Q: The target is the cyclophilin-like domain-containing protein from Gemmiger sp. An120. Structures here are modelled, and every effect on binding is a computed interface estimate; nothing was measured at the bench.
Target sequence: MRKWFAISLAALVFLTGCADSASTLPALAEVSSSMEQSSPESAADVSEEETEMKLLVQIGDKTFTARWENNAAARALAERAADSAVTVELRDYGGFEKVGSLGENLPADDRQLTTQTGDIVLYNGNQIVLFYGSNSWSYTPLGHIEDLTGWKEALGKGDVTVRFSAME
Starting binder sequence, the first incumbent: SVEELAKELAEEFREELKKAESEEEMKALFQEVRRQFEAIFKEFSKGLSSGEKEELFKKFLEMMFELSDKLMEKMEEIEKKLNQ

Predicted complex (target, then binder):
């Protein structure tokens, strides 16, 4: 990115002081590792293959099948969808994804990902994201659309309503 | 104030967007302003309740949607020129 954003960061320090310039602040790089997003400790499970979890994703009159992840956030959403369909209103965001609020927080485990068309991820613990392009950002993966035929067209331009429900 | 700072960043994005000539440049600008908003959000949300954090995030996200709309308009303009 260009350095003019770095100038804006200096202005950030200047304005956040509530008129009191606390001016210490390297706005960058303060990525605290103490946020306890340290790993979910159950990574040693090779007991069963659970790649068969799938959800239905409805957009307009189109229905897609998504292969679903087995992390805590993905399971939480799948359980809710099994109780009753989960509906999310999504908007274009940056030209490569649709973003919409779930209305609640899930147990996120964000990591740096490079996404592709058909990926479904969680952003900020409470935003559902459907990709029709690619991005590299911090997300929790939720699922991936198996057959992308008609996916980009179904998402279209502008706002869309998406339903998650259990496979029968 | 946090609102004034966010408005300044949004205006800088709009000015830089006018200069962008490729999707790569526009995507990079969008990701940088997004990164800056997330940094501001983390700083200003310290000490806020869960409800206050949620409201602040919604404000930033709505501003990002507005910037996304401008970016999408420019992408469409560039695409039309390429099809002429």
């Amino acid at each position: 990115m260009r350095k003019w954003f770095a100038i804006s960061l200096a202005a950030l320090v200047f304005l956040t002081g509530c008129a009191d310039s606390a001016s210490t602040l390297p706005a960058l790089a303060e990525v605290s590792s103490s946020m306890e997003q340290s790993s979910p400790e159950s990574a040693a499970d090779v007991s069963e293959e659970e790649t068969e979890m799938k959800l239905l994703v409805q957009i307009g009159d189109k229905t897609f099948t998504a292969r679903w992840e087995n992390n805590a956030a993905a399971r939480a959403l799948a359980e809710r969808a099994a109780d009753s369909a989960v509906t999310v209103e999504l908007r274009d965001y940056g030209g490569f994804e649709k973003v919409g609020s779930l209305g609640e927080n899930l147990p996120a485990d964000d990591r740096q990902l490079t996404t592709q068309t058909g990926d479904i991820v969680l952003y900020n613990g409470n935003q559902i994201v459907l990709f029709y392009g690619s991005n590299s950002w911090s997300y929790t993966p939720l699922g991936h659309i198996e057959d992308l035929t008609g996916w980009k067209e179904a998402l279209g331009k502008g706002d869309v309503t998406v339903r998650f429900s259990a496979m029968e | 104030s946090v609102e004034e700072l966010a408005k300044e960043l949004a205006e800088e994005f709009r000015e830089e967007l006018k200069k962008a000539e490729s999707e790569e440049e526009m995507k990079a600008l969008f990701q940088e302003v997004r990164r800056q908003f997330e940094a501001i959000f983390k700083e200003f949300s310290k000490g806020l309740s869960s409800g206050e954090k949620e409201e602040l995030f919604k404000k930033f996200l709505e501003m990002m949607f507005e910037l996304s709309d401008k970016l999408m308009e420019k992408m469409e303009e560039i695409e039309k020129k390429l099809n002429q």

Take a double mutant: leucine 29 to phenylalanine and leucine 71 to histidine. The binder's Leu29, on helix 2, packs against the target's Trp4, and its Leu71, on helix 3, sits on the target's Gly94. Does the pair cost us anything in predicted binding?

A: Yes, some predicted binding is lost, so the incumbent stays. Phe29 finds no steady partner on the target and His71 only grazes Gly94. Nearby, the binder's Leu61 leaves Tyr93. Two greasy contacts have weakened, which may be the reason, but the pair can't be split.

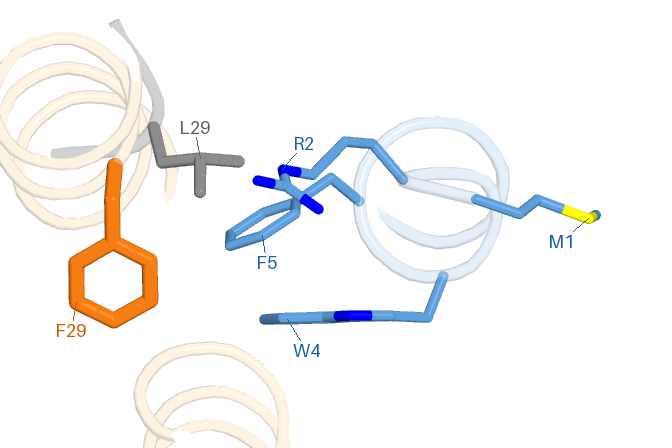
Leucine 29 to phenylalanine, old side chain gray and new one orange, near the target's Met1, Arg2, Trp4 and Phe5 in blue. Throughout, dashed lines are the polar contacts of just the one model drawn; the text goes by what most predictions agree on, which may be fewer bonds.

Q: Serine 1 to tryptophan, together with phenylalanine 44 to threonine. In the incumbent, neither the loop residue Ser1 nor Phe44 on helix 2 has a steady contact with the target. Is predicted binding lower or higher in this mutant?

A: Lower, and the incumbent stays. Trp1 and Thr44 touch nothing steadily either. The changes appear elsewhere: the binder's Gln31 trades the target's Trp137 for Phe96, and its Arg34 lets go of Tyr123. The contacts don't show which substitution is responsible.

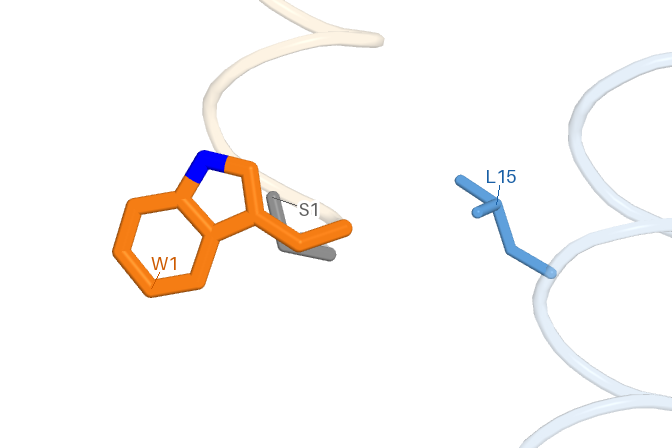
Serine 1 to tryptophan, with the target's Leu15.

Q: Glutamate 16 to lysine, on helix 1. Glu16 forms a salt bridge with the target's Arg2 and packs on its Trp4. If you can, please tell me: is this mutant expected to become less sticky toward the target?

A: No, about equally sticky by prediction, so the incumbent is kept. Lys16 has no steady contact, as might be expected of a positive charge near Arg2, and the binder shifts its pose. Losing the salt bridge at so little cost suggests that it contributed little.

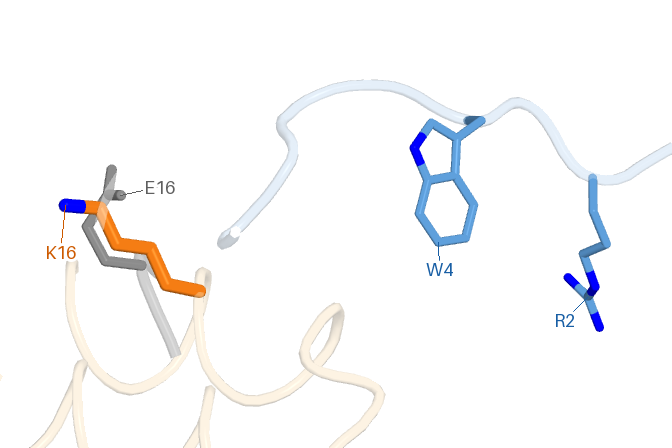
Glutamate 16 to lysine, near the target's Arg2 and Trp4.

Q: Serine 68 to asparagine, on helix 3. Ser68 hydrogen-bonds to the backbone of the target's Asp92 and Gly94 and rests on Tyr93. What's the likely effect?

A: Likely a loss in binding, so the incumbent stands. Asn68 keeps all those contacts, yet its neighbors suffer: the binder's Leu61 leaves Tyr93, while Phe65 and Met72 leave Asp92. Asparagine is larger than serine, and may crowd a snug spot.

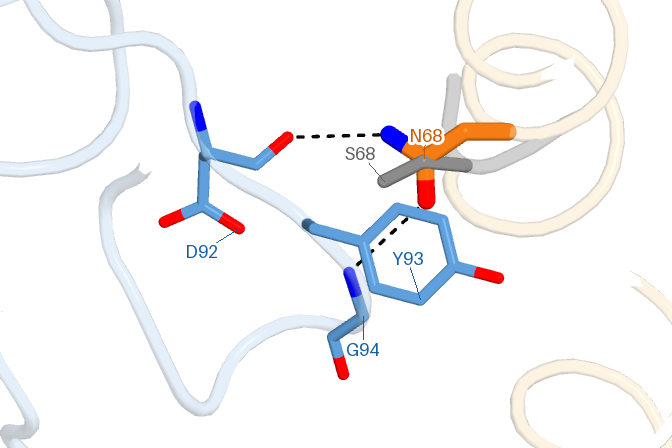
Serine 68 to asparagine, near the target's Asp92, Tyr93 and Gly94.

Q: Two substitutions on helix 3: methionine 64 to tryptophan and methionine 72 to glutamine. Met64 packs on the target's Tyr93, and Met72 on Asp92 and Gly95. Tell me if this mutant compromises predicted binding.

A: Yes, severely, and the incumbent remains. The model can't place this mutant reliably, so there are no new contacts to interpret. A bulky ring and a polar amide replace two flexible, greasy side chains; either could be the trouble, and nothing here separates them.

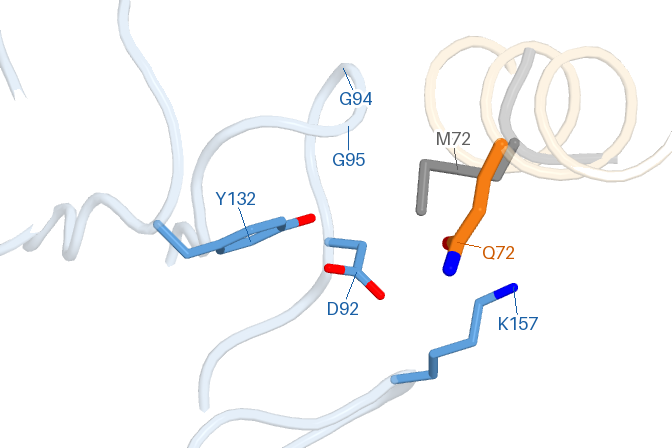
Methionine 72 to glutamine, laid onto the earlier design's pose, near the target's Asp92, Gly94, Gly95, Tyr132 and Lys157.

Q: Leucine 9 to glycine, on helix 1. Leu9 has no steady contact with the target. Is the mutant predicted to hold on as well as before?

A: No, it is predicted to hold on less well, and the incumbent stays. Gly9 lightly brushes the target's Ala6 and Ile7 as the pose shifts. The binder's Phe37 and Ile40 gain contacts around Ile7 and Ser8, but Gln31 loses Trp137 and Glu62 loses its salt bridge with Arg91. Glycine is flexible and has no side chain, so it may loosen the helix.

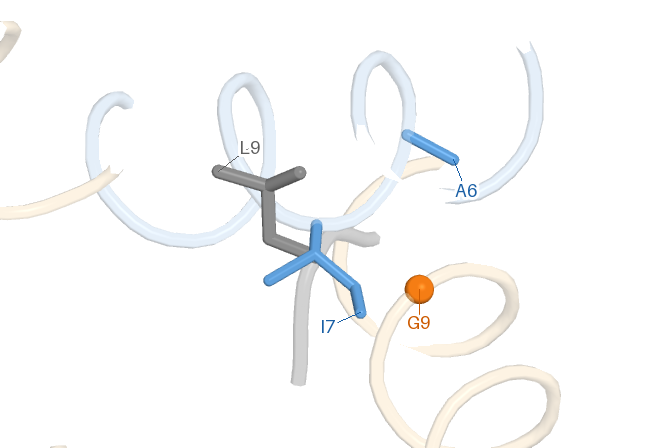
Leucine 9 to glycine, with the old binder laid onto the new pose, near the target's Ala6 and Ile7.

Q: Serine 1 to isoleucine plus arginine 34 to tyrosine. Ser1 touches nothing steadily. Arg34, on helix 2, packs on the target's Tyr93, Tyr123 and Trp137, hydrogen-bonds to Tyr123 and forms a salt bridge with Glu97. Does this cost us anything in predicted binding?

A: Yes, a great deal, so the incumbent is unchanged. Tyr34 still packs on the same three aromatics, but the salt bridge and hydrogen bond are gone. Ile1 remains without contacts. Nearby, the binder's Lys27 loses Phe96. The contacts alone don't explain so large a drop, and the two substitutions weren't separated.

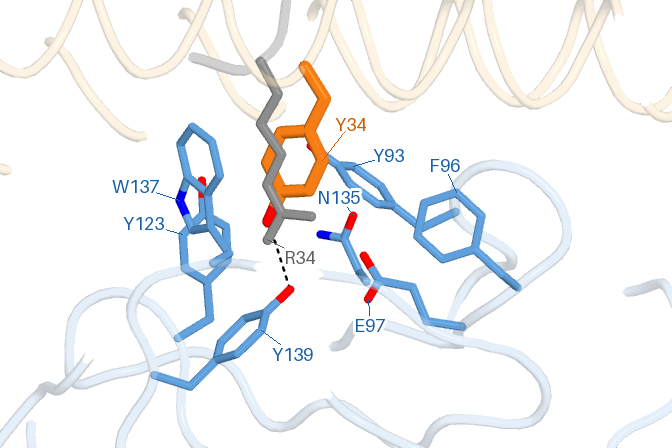
Arginine 34 to tyrosine, near the target's Tyr93, Phe96, Glu97, Tyr123, Asn135, Trp137 and Tyr139.

Q: Glutamine 31 to phenylalanine, alone, on helix 2. Gln31 hydrogen-bonds to the target's Asn135 and packs on Trp137. Is predicted binding lower or higher?

A: Much lower, so the incumbent stays. Phe31 turns to the target's Phe96 instead, and the pose shifts: the binder's Arg34 loses Tyr123 and Trp137, and Glu38 loses its packing on Tyr123. A phenyl ring can't hydrogen-bond to Asn135 as glutamine did, which probably contributes.

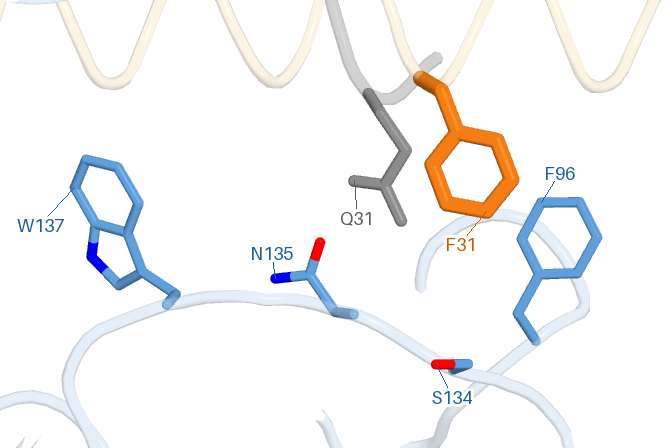
Glutamine 31 to phenylalanine, near the target's Phe96, Ser134, Asn135 and Trp137.

Q: Lysine 27 to methionine with glutamine 31 to tryptophan. Lys27 packs on the target's Phe96 and hydrogen-bonds to the backbone of Ser134; Gln31 has the contacts just described. Is this mutant expected to be less sticky?

A: Yes, far less sticky by prediction; the incumbent holds its place. Met27 stays on Phe96 but can't replace the hydrogen bond, and Trp31 merely skims Asn135 and Ser136. Losing polar contact is a plausible cause. The shares are unknown, though a large aromatic at 31 also did badly by itself.

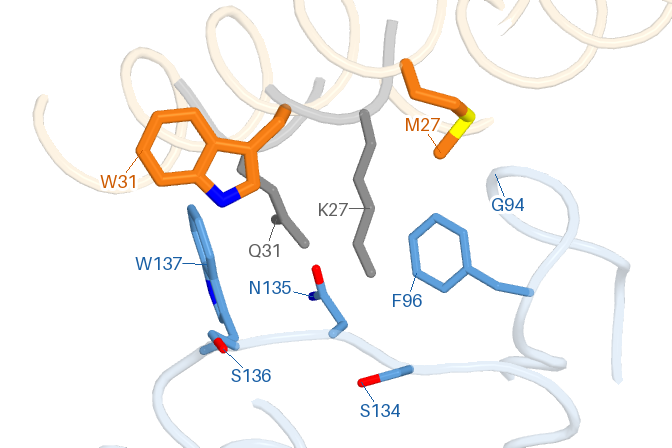
Lysine 27 to methionine and glutamine 31 to tryptophan, near the target's Gly94, Phe96, Ser134, Asn135, Ser136 and Trp137.

Q: Arginine 35 to methionine and leucine 61 to arginine. Arg35, on helix 2, only grazes the target's Trp137; Leu61, on helix 3, packs on Tyr93 and Gln127. What's the likely effect?

A: Likely a large loss in binding, with the incumbent retained. No trustworthy pose emerges, so new contacts can't be described. Putting a charge where a greasy leucine sat is a reasonable suspect, but the methionine came with it.

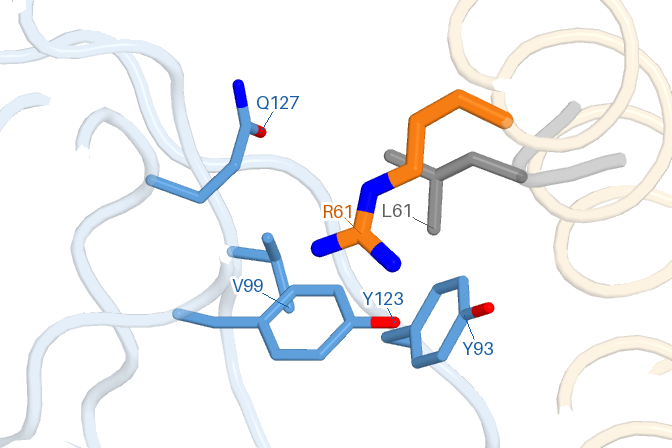
Leucine 61 to arginine, near the target's Tyr93, Val99, Tyr123 and Gln127.

Q: Lysine 27 to arginine and glutamine 31 to aspartate. Lys27 still packs on the target's Phe96 and bonds to the Ser134 backbone, while Gln31 bonds to Asn135 and packs on Trp137. Tell me if this compromises predicted binding.

A: It doesn't; it plainly strengthens it, and this mutant becomes the incumbent. Arg27 keeps both of lysine's contacts and adds a hydrogen bond to Asn135, while Asp31 hardly meets the target. With the shifted pose, the binder's Phe30 reaches Phe96 and Phe57 reaches Tyr123. Arginine's greater capacity for hydrogen bonding may help, though the pair isn't separated.

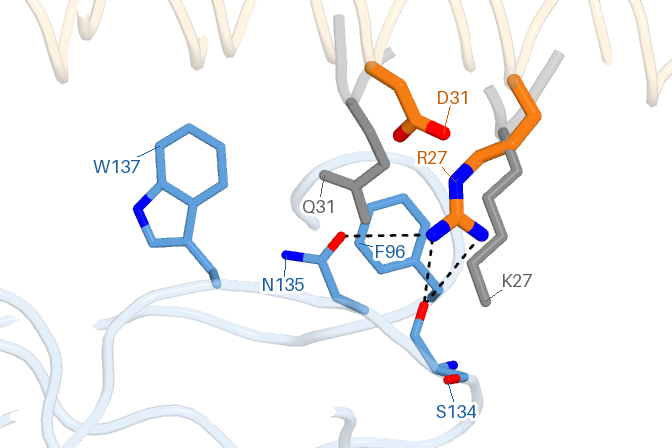
Lysine 27 to arginine and glutamine 31 to aspartate, near the target's Phe96, Ser134, Asn135 and Trp137.

Q: On that new incumbent, lysine 59 to arginine, on helix 3. Lys59 has no steady target contact. Does the mutant hold on as well as before, by prediction?

A: Yes, about as well, so the incumbent stays. Arg59 makes no steady contact either. One positive side chain replaces another away from the interface, so little change is unsurprising.

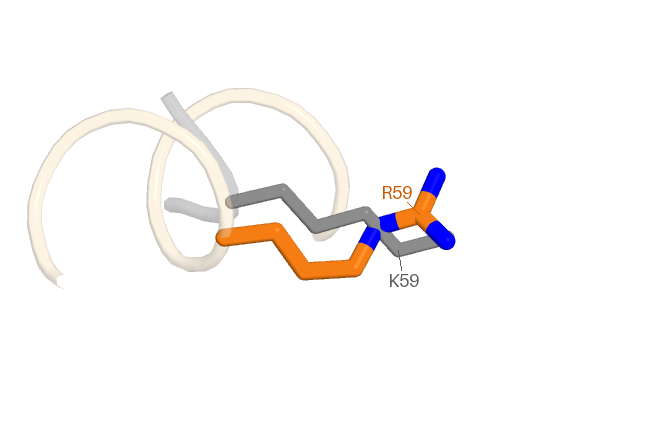
Lysine 59 to arginine, with no target residue close enough to be drawn.

Q: Methionine 64 to arginine, this time alone. Met64 packs on the target's Tyr93. Does it cost us anything in predicted binding?

A: Yes, a large amount, and the incumbent remains. Arg64 packs on Tyr93 and hydrogen-bonds to both Tyr93 and Tyr123, but the pose shifts, and the binder's Arg27 loses its bonds to Ser134 and Asn135. A charge probably suits this greasy spot poorly, despite its new bonds.

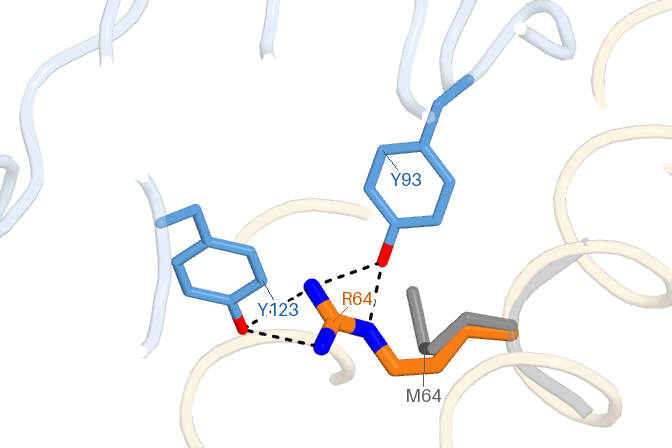
Methionine 64 to arginine, with the old binder laid onto the new pose, near the target's Tyr93 and Tyr123.

Q: Methionine 75 to leucine, on helix 3. Met75 only just meets the target's Gly94. Is predicted binding lower or higher?

A: Much lower, so the incumbent stays. Leu75 has no steady contact, and in the shifted pose Arg27 again loses its hydrogen bonds while Phe30 leaves Phe96. Both side chains are greasy and the direct contact was slight, so the contacts don't explain why this swap matters so much.

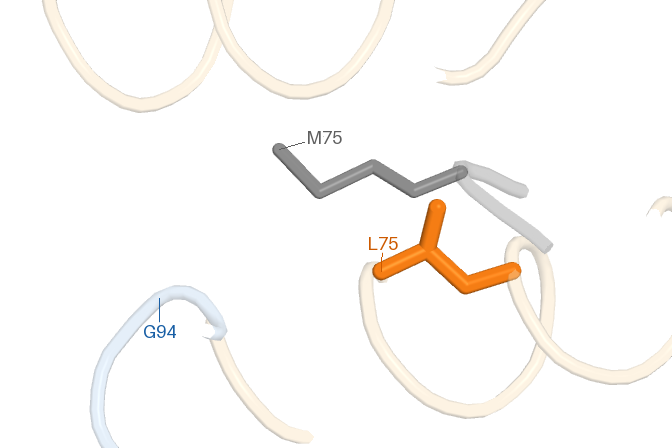
Methionine 75 to leucine, near the target's Gly94.

Q: Phenylalanine 57 to threonine, on helix 3. Phe57 packs on the target's Tyr123, Asn124 and Gln127. Is the mutant expected to be less sticky?

A: Yes, far less by prediction, and the incumbent is kept. Thr57 reaches nothing steadily, and the pose moves. Threonine is much smaller and has no ring, so it likely can't cover the surface that phenylalanine did.

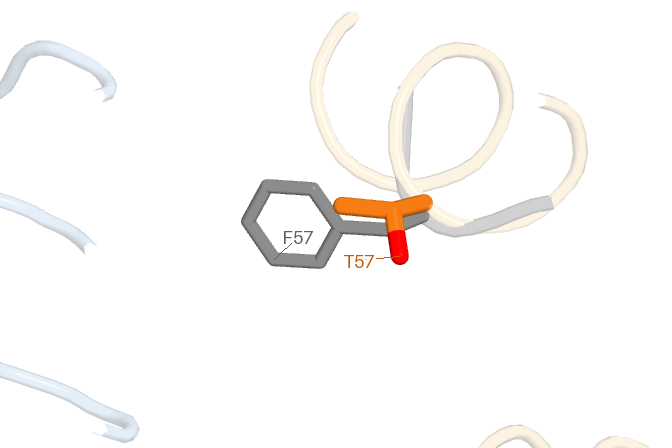
Phenylalanine 57 to threonine, with the old binder laid onto the new pose and no target residue close enough to be drawn.

Q: Arginine 34 to proline. In this incumbent, Arg34 packs on the target's Tyr93 and Trp137, hydrogen-bonds to Tyr139 and has its salt bridge with Glu97. What's the likely effect?

A: Likely a large loss in binding; the incumbent stays. The model settles on no dependable pose. Proline tends to disrupt a helix from within, and position 34 lies inside helix 2, so the scaffold itself may suffer.

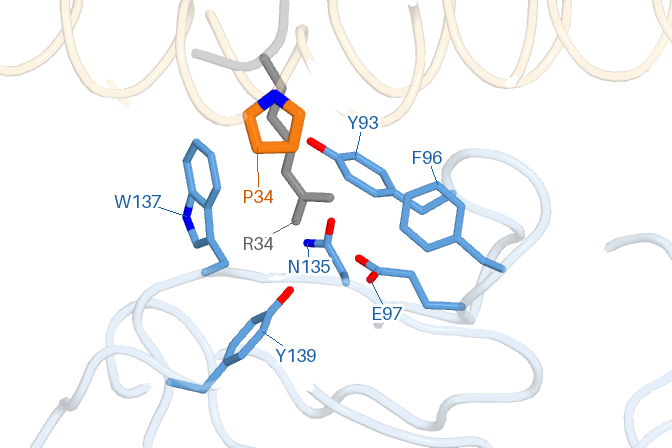
Arginine 34 to proline, laid onto the earlier design's pose, near the target's Tyr93, Phe96, Glu97, Asn135, Trp137 and Tyr139.

Q: Arginine 34 to aspartate, from the same incumbent, so the same contacts are at stake. Tell me if it compromises predicted binding.

A: It doesn't; predicted binding clearly improves, and this mutant becomes the incumbent. Asp34 packs on Tyr93 and Trp137 and hydrogen-bonds to Tyr93, in a shifted pose. The salt bridge with Glu97 is gone, so it evidently wasn't essential. A compact acid that can bond to Tyr93 may suit the new pose, but the contacts don't fully explain the gain.

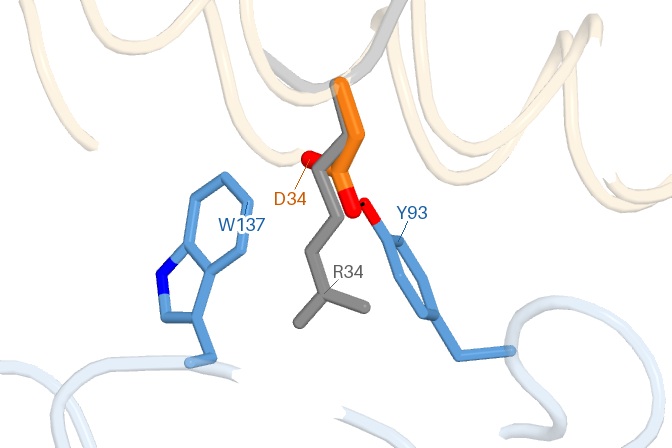
Arginine 34 to aspartate, with the old binder laid onto the new pose, near the target's Tyr93 and Trp137.

Q: Which design is the overall best, and what does this target want from a binder?

A: The last incumbent, carrying lysine 27 to arginine, glutamine 31 to aspartate and arginine 34 to aspartate. It is predicted to bind far better than the start.
Final binder sequence: SVEELAKELAEEFREELKKAESEEEMRALFDEVDRQFEAIFKEFSKGLSSGEKEELFKKFLEMMFELSDKLMEKMEEIEKKLNQ

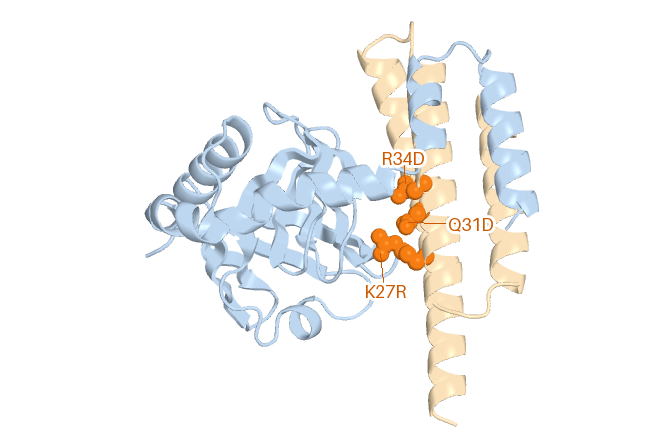
The whole final complex, target pale blue and binder pale orange, with side chains that differ from the start as orange spheres.

The predictions favor a greasy, well-fitted helix 3 against the target's Tyr93 and its surroundings. Keep Phe57 large and aromatic, and Met64 uncharged; Phe65 and Leu71 also pack here, though Phe65 was never varied. Keep Ser68 small and polar. Leave Met75 alone, even without a clear reason.

On helix 2, position 27 favors a long, positive side chain that lies on Phe96 and bonds near Ser134 and Asn135. Position 31 disfavors large aromatics; aspartate is tolerated beside Arg27, its own share unknown. At 34, aspartate is favored over arginine, and proline should be avoided. Leu29 joins helix 1 residues around the target's Trp4, where greasy contact seems useful, though less firmly tested.

Beyond the contacts, avoid glycine at Leu9. Lys59 tolerates arginine, and Glu16 could become lysine at little predicted cost in the starting design.